Student: The target is superoxide dismutase [Cu-Zn].

Target sequence: MKRISLILLAVCALTITTSCKNDKKETKVDETKEISKEAPVNEVIKLQVALEAKSGSDVKGNAVFTEEDGVVTLVVVLDGLTEGEHAIHLHEKADCSADDGTSSGGHWNPTNQPHGKWGSPDGYHKGDIGNLQADANGNATITMSTDEWCIGCGDANKDIIGKAIIVHEGVDDFVSQPTGDAGGRISCGGIIQ

Starting minibinder: QQQQRRRRYEGMSPEEYEQMMRQLEGMLERARESGDEEWVEQVEFNMEVVREMYEDYKRYAQQ

Modelled complex:
């Protein structure tokens, strides 16, 4: 409850200013540098991932991951989809070299949870984004934010670097193990810095 | 090198930006026609994210 009075600082600085003046100037610069040093806490980390068509589909697009203040926001924009719902997940490996997307491996599941709906108390994979909606023109976008991911932090349970984004032909039913019965892989993007 | 990794990001290329914005603008139009205000807000948020990526590219290209 007791508040520090800055007035005491001013009185002291005026009477013994020979060295304090120089320190005050550096303190002013330090205050400016303090604002600059807080920039790492306020820095935004951004990562773009191109999504390429797989399994003979025409499904392409881009994803953007943005991390700020410990929260990662994902925005995906896609075209070439059939109208309706399509599953989207993170997979184990940033490897989209196989024509059917299988080189990316299975769902990213570092915590060994059952497949599920994101946030379910019954469990979900760290990559269980869910479903996106494509309109009649084949366009879709989805947004997700979470503190359960990071970009380049090195925590095997959170770090999305080295994983892949996979869009599926089918719908994630949120219960079937281990994939939600989502079907073939129709678009893939490797998450590489 | 590890301490400098966060500065390697170059933004979104002009071609990628144009394609994504065209798609999002079309989606925004349909969302407005549907009257789904929550969806309108979501599409507008996504457009802003894409614009920021392009602004980063432009700043990077000035170097």
């Amino acid at each position: 409850m007791k508040r520090i009075s800055l007035i005491l600082l001013a009185v002291c600085a005026l009477t013994i200013t020979t060295s304090c003046k120089n320190d005050k100037k550096e303190t002013k610069v330090d205050e400016t540098k303090e604002i600059s040093k807080e920039a790492p806490v306020n820095e935004v980390i951004k990562l773009q991932v191109a999504l390429e068509a797989k399994s003979g589909s025409d499904v392409k697009g881009n994803a953007v991951f943005t991390e700020e203040d410990g929260v990662v926001t994902l925005v995906v924009v896609l075209d070439g989809l059939t109208e309706g719902e399509h599953a989207i997940h993170l997979h184990e490996k940033a490897d989209c070299s196989a024509d059917d997307g299988t080189s990316s491996g299975g769902h990213w599941n570092p915590t060994n949870q059952p497949h599920g709906k994101w946030g379910s108390p019954d469990g979900y994979h760290k990559g269980d984004i869910g479903n996106l909606q494509a309109d009649a023109n084949g366009n879709a976008t989805i947004t997700m934010s979470t503190d359960e991911w990071c970009i380049g932090c090195g925590d095997a349970n959170k770090d999305i670097i080295g994983k892949a984004i996979i869009v599926h032909e089918g719908v994630d039913d949120f219960v079937s193990q281990p994939t939600g019965d989502a079907g073939g892989r129709i678009s893939c993007g490797g998450i590489i810095q | 090198q590890q301490q400098q990794r966060r500065r390697r990001y170059e933004g979104m290329s002009p071609e990628e930006y144009e394609q994504m914005m065209r798609q999002l603008e079309g989606m925004l139009e349909r969302a407005r026609e549907s009257g789904d205000e929550e969806w309108v807000e979501q599409v507008e948020f996504n457009m802003e994210v894409v614009r920021e990526m392009y602004e980063d590219y432009k700043r990077y290209a000035q170097q």

Tutor: All structures and outcomes here come from computational predictions of the binding interface, not from measurements.

Student: The first trial is N46L, in the binder's third helix. N46 rests against target V75 and hydrogen-bonds to T141 and T143. What does leucine do?

Tutor: It comes out far behind the starting design in the prediction, with no reliable placement on the target. Leucine is similar in size but lacks the amide, so the threonine hydroxyls probably lose a partner.

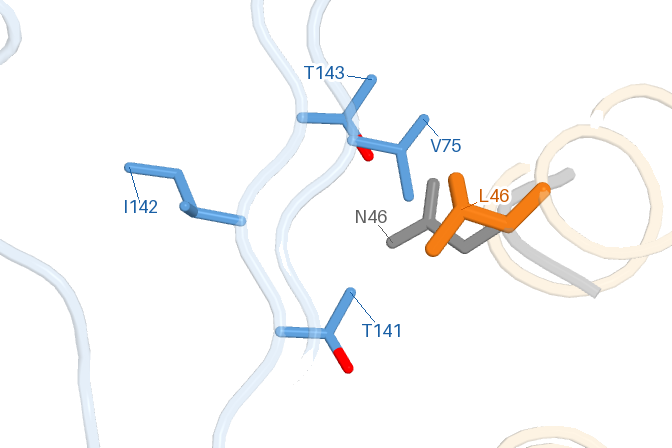
N46L beside target V75, T141 and T143, with the old side chain gray, the new one orange and target residues blue. Only one of the repeated predictions is pictured each time, with dashes for its possible hydrogen bonds; the discussion ignores those that don't recur across predictions.

Student: What about M20S, Q42Y and E52Y together? M20, in helix 2, lies against target N62 and V77. In helix 3, Q42 hydrogen-bonds to target T143, and E52 grazes target K46.

Tutor: This trial also falls far behind, and its docking is uncertain. Serine may leave a hollow, or a tyrosine may crowd the interface, but the effects cannot be separated.

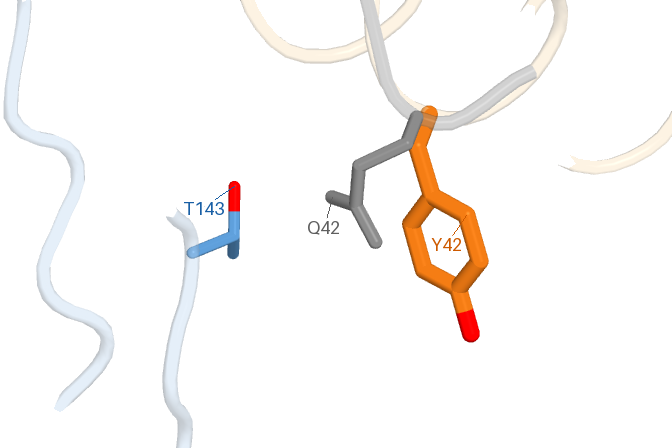
Q42Y near target T143, with the variant laid onto the earlier design's pose.

Student: Binder Q19, in helix 2, hydrogen-bonds to target D79. How does Q19R fare?

Tutor: The prediction puts it far behind and finds no dependable binding arrangement. Arginine could in principle pair with aspartate, but perhaps it is too long for this spot. The starting design remains the running best.

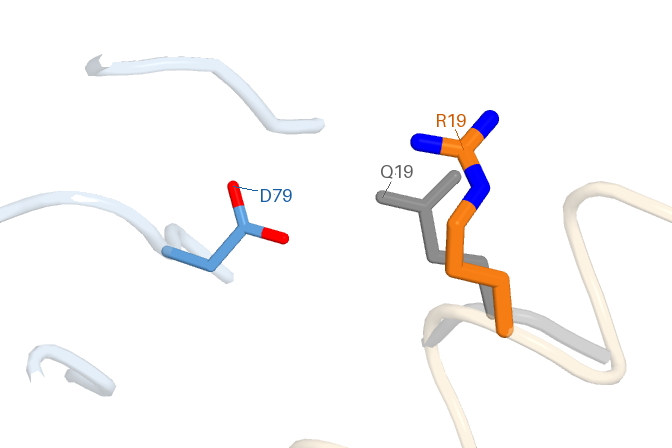
Q19R near target D79, with the variant overlaid on the earlier pose.

Student: F45Y adds a hydroxyl to a helix 3 ring that sits against target T73 and T143. What happens?

Tutor: It comes out ahead in the prediction and becomes the running best. Y45 keeps the packing against target T143 but not T73, and binder R6 loses its salt bridge to target E43. The contacts don't explain the gain, though a more polar ring may suit these threonines.

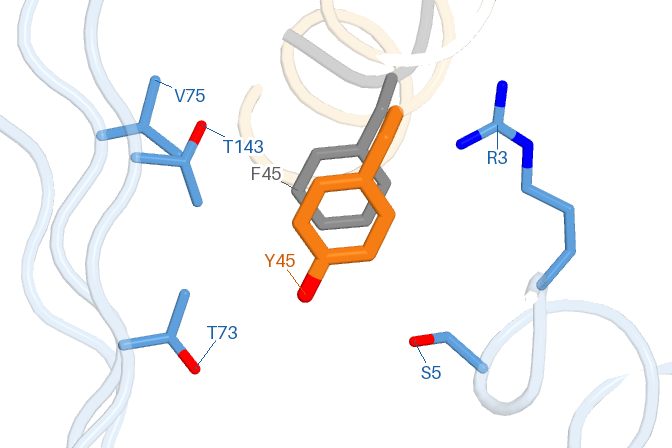
F45Y with target T73, V75 and T143.

Student: In that design, Q23 in helix 2 touches target V77 and hydrogen-bonds to the backbone of L78. What comes of Q23I?

Tutor: This swap comes out far ahead, joining F45Y in the running best. I23 nestles against target V77, D79 and N139. A branched, nonpolar side chain probably covers the area around that valine well enough to outweigh the lost hydrogen bond.

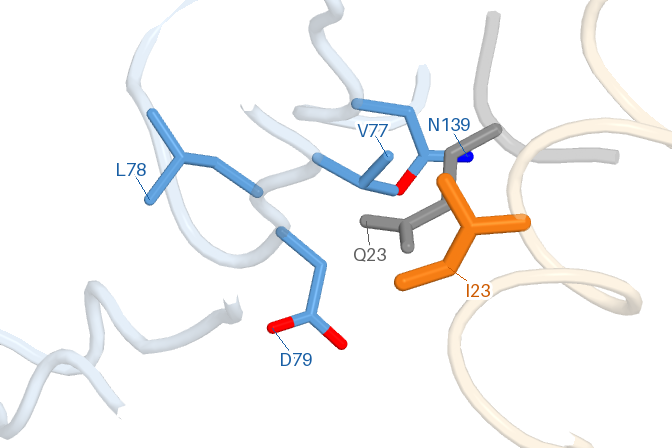
Q23I among target V77, L78, D79 and N139.

Student: V43, in helix 3, makes no lasting contact with the target. Does V43A matter?

Tutor: It lands behind the running best in the prediction, so valine stays. Alanine also has no stable target contact, although binder Q19 gains a hydrogen bond to target D79. The contacts don't account for the setback; valine's bulk may support the binder's own fold.

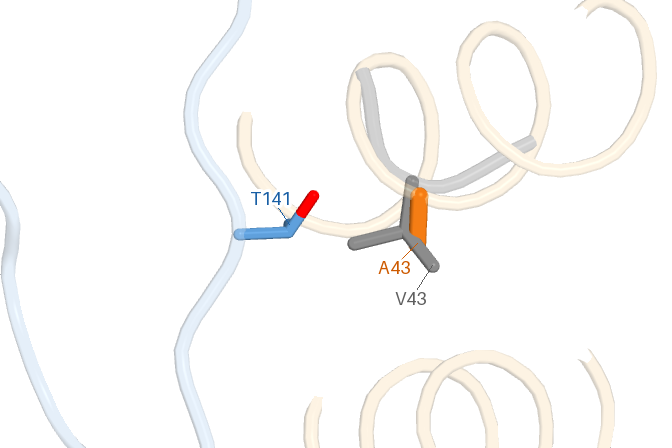
V43A near target T141.

Student: Binder N46 now touches target V75 and hydrogen-bonds to T141. How about N46Y?

Tutor: Tyrosine comes out far behind. It lies against target V75, T141 and T143, but the hydrogen bond is gone and the binder shifts. Binder L24 and W39 lose their packing against target T141, and binder M53 leaves target K46. The ring seems too large to fit without displacing its neighbours.

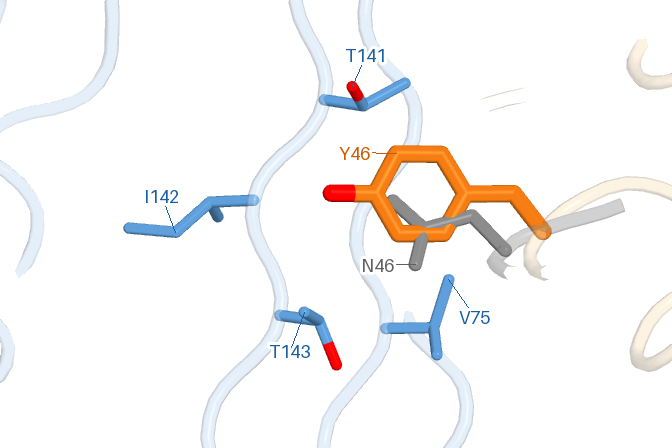
N46Y with target V75, T141 and T143.

Student: And R6S, in helix 1? R6 no longer has a consistent partner on the target.

Tutor: The prediction has it about level with the running best, and the swap isn't kept. Serine only brushes target Q193, which suggests that this position adds little to the interface.

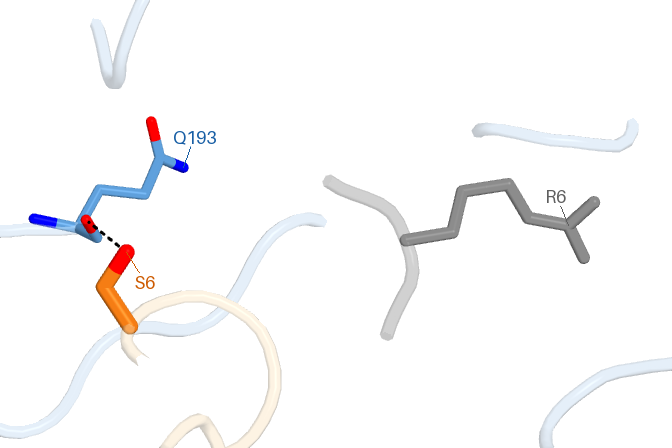
R6S near target Q193, with the old binder laid onto the new pose.

Student: What does N46V do in place of the asparagine that meets target V75 and bonds to T141?

Tutor: It comes out behind. Valine still touches target V75, but its side chain cannot hydrogen-bond. The binder moves, and its E16, L24 and M53 lose packing against target N62, T141 and L47, respectively. Since even a compact replacement trails, asparagine's polarity probably matters along with its size.

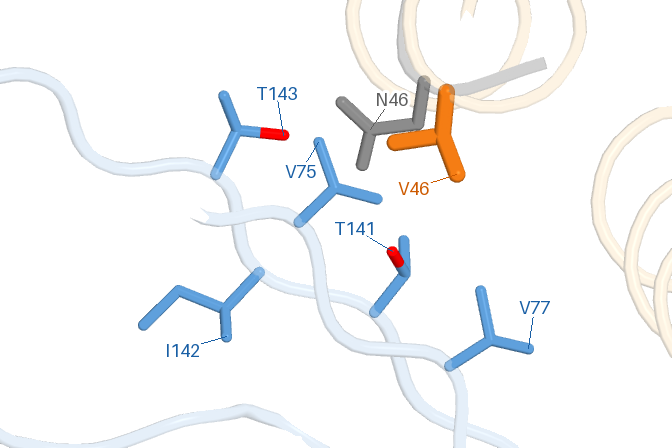
N46V with target V75, V77, T141 and T143.

Student: M27, in helix 2, lies across target N139, A140 and T141. What is the result of M27F?

Tutor: The two designs come out roughly even, so methionine stays. Phenylalanine keeps those contacts and reaches target D135, while the binder shifts and its Y45 settles against target T73. There seems to be room for a ring, but extra contact brings no predicted advantage.

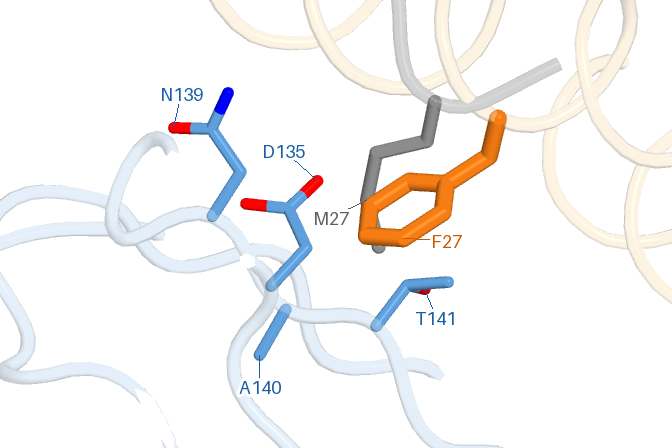
M27F beside target D135, N139, A140 and T141.

Student: And M27E, replacing the same methionine over target N139, A140 and T141?

Tutor: That one falls behind in the prediction. Glutamate touches and hydrogen-bonds to target T141 but gives up N139 and A140. The binder repositions, and despite some new contacts, its N46 loses the bond to target T141, while its W39 and V49 come off target T141 and V75. Position 27 appears to need broad nonpolar coverage, which methionine and phenylalanine both supply.

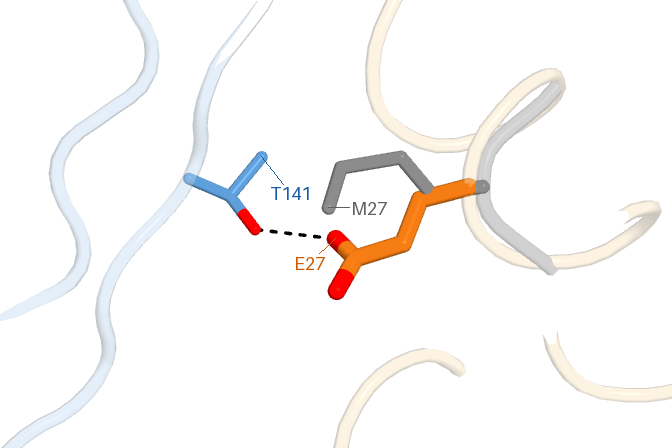
M27E near target T141, with the old binder overlaid on the new pose.

Student: R8, in helix 1, only skims target K46. What does R8W bring?

Tutor: It comes out about level and is left aside. Tryptophan finds no regular contact with the target, so its large surface apparently goes unused.

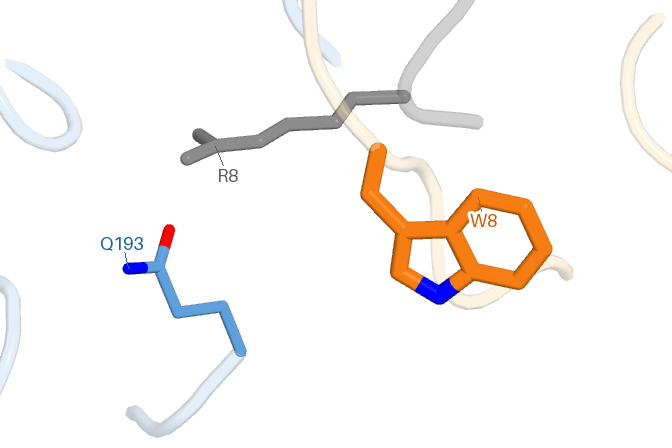
R8W with target Q193.

Student: The next trial combines R8M, Q19H and Y45E, one in each helix. The old residues make only glancing contact: R8 with target K46, Q19 with target D79, and Y45 with target T73 and T143. How does it do?

Tutor: The prediction is roughly a tie, leaving the running best unchanged. M8 leans on target K46, H19 hydrogen-bonds to target D79, and E45 has no lasting contact. The binder's G11 backbone and E16 also gain hydrogen bonds to target Q48 and N62, respectively. Gains and losses may cancel, or each swap may matter little.

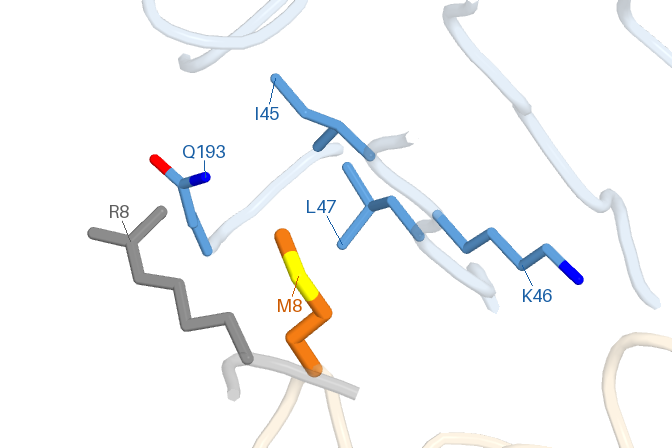
R8M near target K46, L47 and Q193, with the old binder laid onto the new pose.

Student: What about R5H, R8L and M20F? In helix 1, R5 has no settled target contact and R8 grazes target K46. M20, in helix 2, covers target N62 and V77.

Tutor: Together they come out about even with the running best, and none is carried forward. H5 stays unengaged, L8 meets target L47, and F20 covers target G61, N62 and V77. As the binder shifts, its Y45 gains packing against target T73 and V75, while its E16 leaves target N62. A ring seems tolerable at position 20, at least in this company.

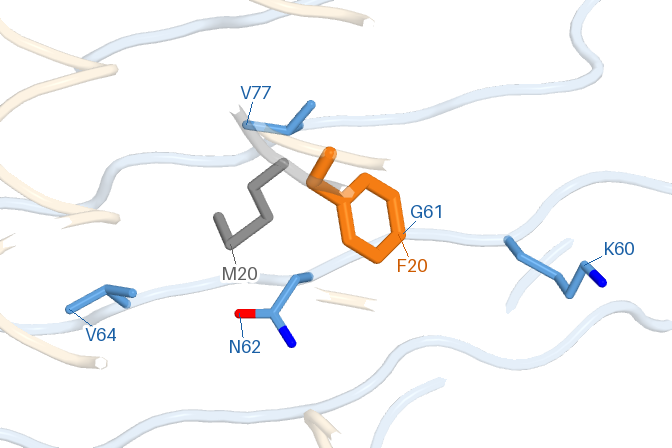
M20F beside target G61, N62 and V77.

Student: Now take E10T, I23S and N46L. E10, in helix 1, touches target L47. I23 covers target V77, D79 and N139, and N46 meets target V75 and bonds to T141. What is predicted?

Tutor: The variant comes out far behind, with no trustworthy docked position. N46L was already damaging alone, and serine probably removes useful packing at position 23, but each swap's share is unknown.

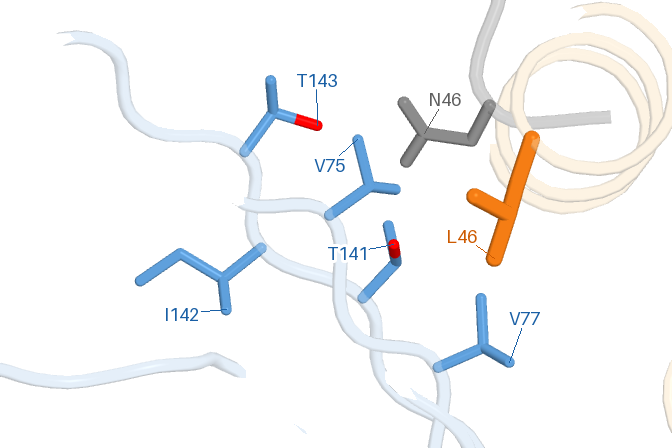
N46L with target V75, V77, T141 and T143.

Student: How do I23Q, Y45E and N46I compare? They replace the isoleucine over target V77, D79 and N139, the tyrosine brushing target T73 and T143, and the asparagine at target V75 and T141.

Tutor: Far behind again, and the placement is too uncertain to read contacts from. Undoing Q23I and removing the amide at position 46 are both plausible causes, given the single swaps, though this trial isolates neither.

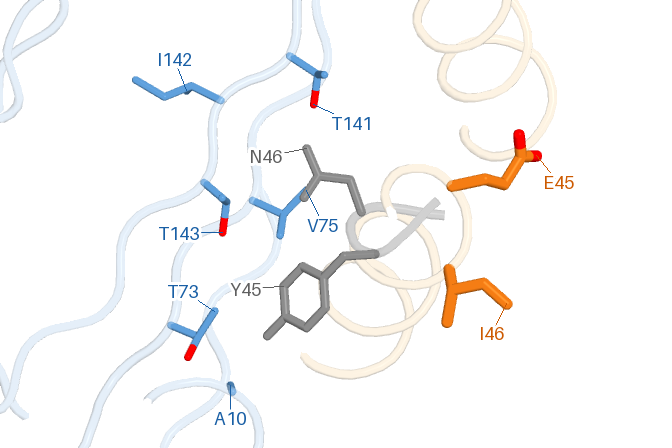
N46I and Y45E near target T73, V75, T141 and T143, with the variant laid onto the earlier pose.

Student: What about Y9R, P14E and V43L? Y9, in helix 1, lightly touches target V44 and K46. Neither P14 in helix 2 nor V43 in helix 3 holds a target contact.

Tutor: This set comes out ahead in the prediction, and all three swaps enter the running best. R9 and E14 have no persistent target contact, and L43 just reaches target T141. The binder shifts, letting its Q19 hydrogen-bond to target D79 and its Y45 rest against target T73. The benefit may be indirect, through how the helices sit, and no single swap can take the credit.

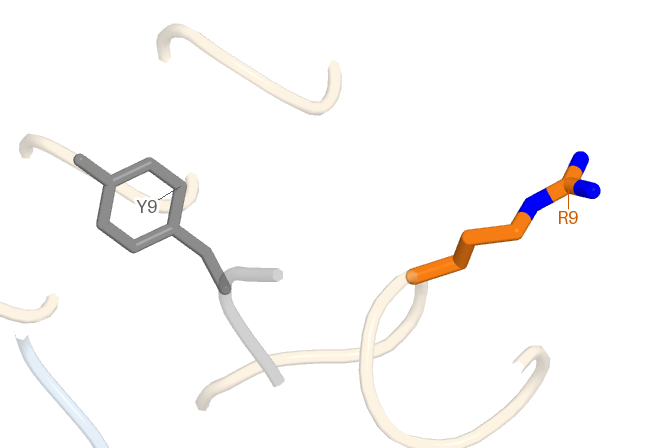
Y9R, with the old binder laid onto the new pose and no target residue close enough to draw.

Student: From there, what do R7D, E16F and L43P do? R7, in helix 1, grazes target Q48. E16, in helix 2, hydrogen-bonds to target Q48 and touches N62, while L43 skims target T141.

Tutor: They come out far behind the running best. D7 has no stable contact, F16 spreads over target Q48, V49, A50 and N62, and P43 still skims target T141. The binder shifts, its Q19 trades target D79 for N62, and its W39 leaves target T141. Proline may distort helix 3, and phenylalanine cannot make glutamate's hydrogen bond, but the cause remains uncertain.

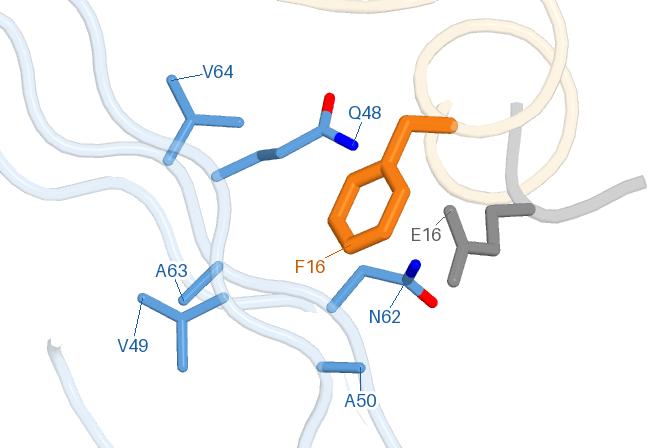
E16F with target Q48, V49, A50 and N62.

Student: Which design is best overall?

Tutor: The one carrying Y9R, P14E, Q23I, V43L and F45Y. It comes out far ahead of the start in the prediction, with a confidently modelled interface.

Its sequence is: QQQQRRRRREGMSEEEYEQMMRILEGMLERARESGDEEWVEQLEYNMEVVREMYEDYKRYAQQ

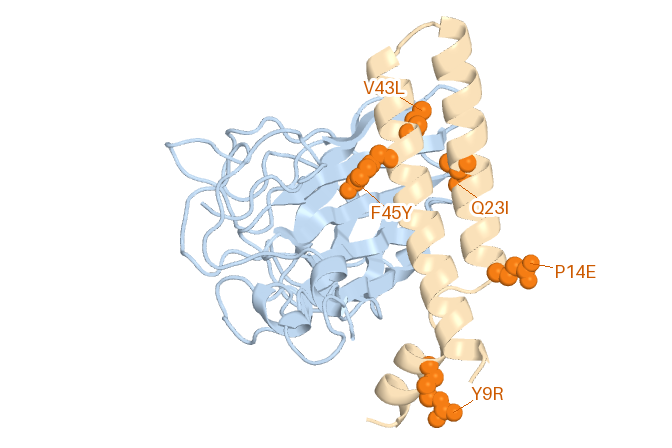
The whole final complex, with the target pale blue, the binder pale orange and side chains that differ from the start as orange spheres.

Student: So what does this target want from a binder?

Tutor: The predictions favor helices 2 and 3 lying across the target's strands, covering valines with nonpolar side chains and offering hydrogen bonds to threonines. In helix 2, that means isoleucine at 23 over target V77, flanked by binder M20 and L24, and methionine or phenylalanine at 27 over target N139 to T141.

In helix 3, they favor asparagine at 46, which bonds to target T141 and T143 in the best design, and tyrosine over phenylalanine at 45. Binder W39, V49 and M53 add packing. Binder E16, Q19, Q42 and D56 supply polar links to target Q48, D79, T143 and K46, respectively, though most of these supporting positions are never changed alone.

The predictions argue against nonpolar or bulky replacements at 46, arginine at 19, glutamate at 27 and alanine at 43, and less directly against proline within helix 3. Added contacts alone don't put a design ahead; the favored design improves nonpolar packing while preserving the hydrogen bonding of binder N46.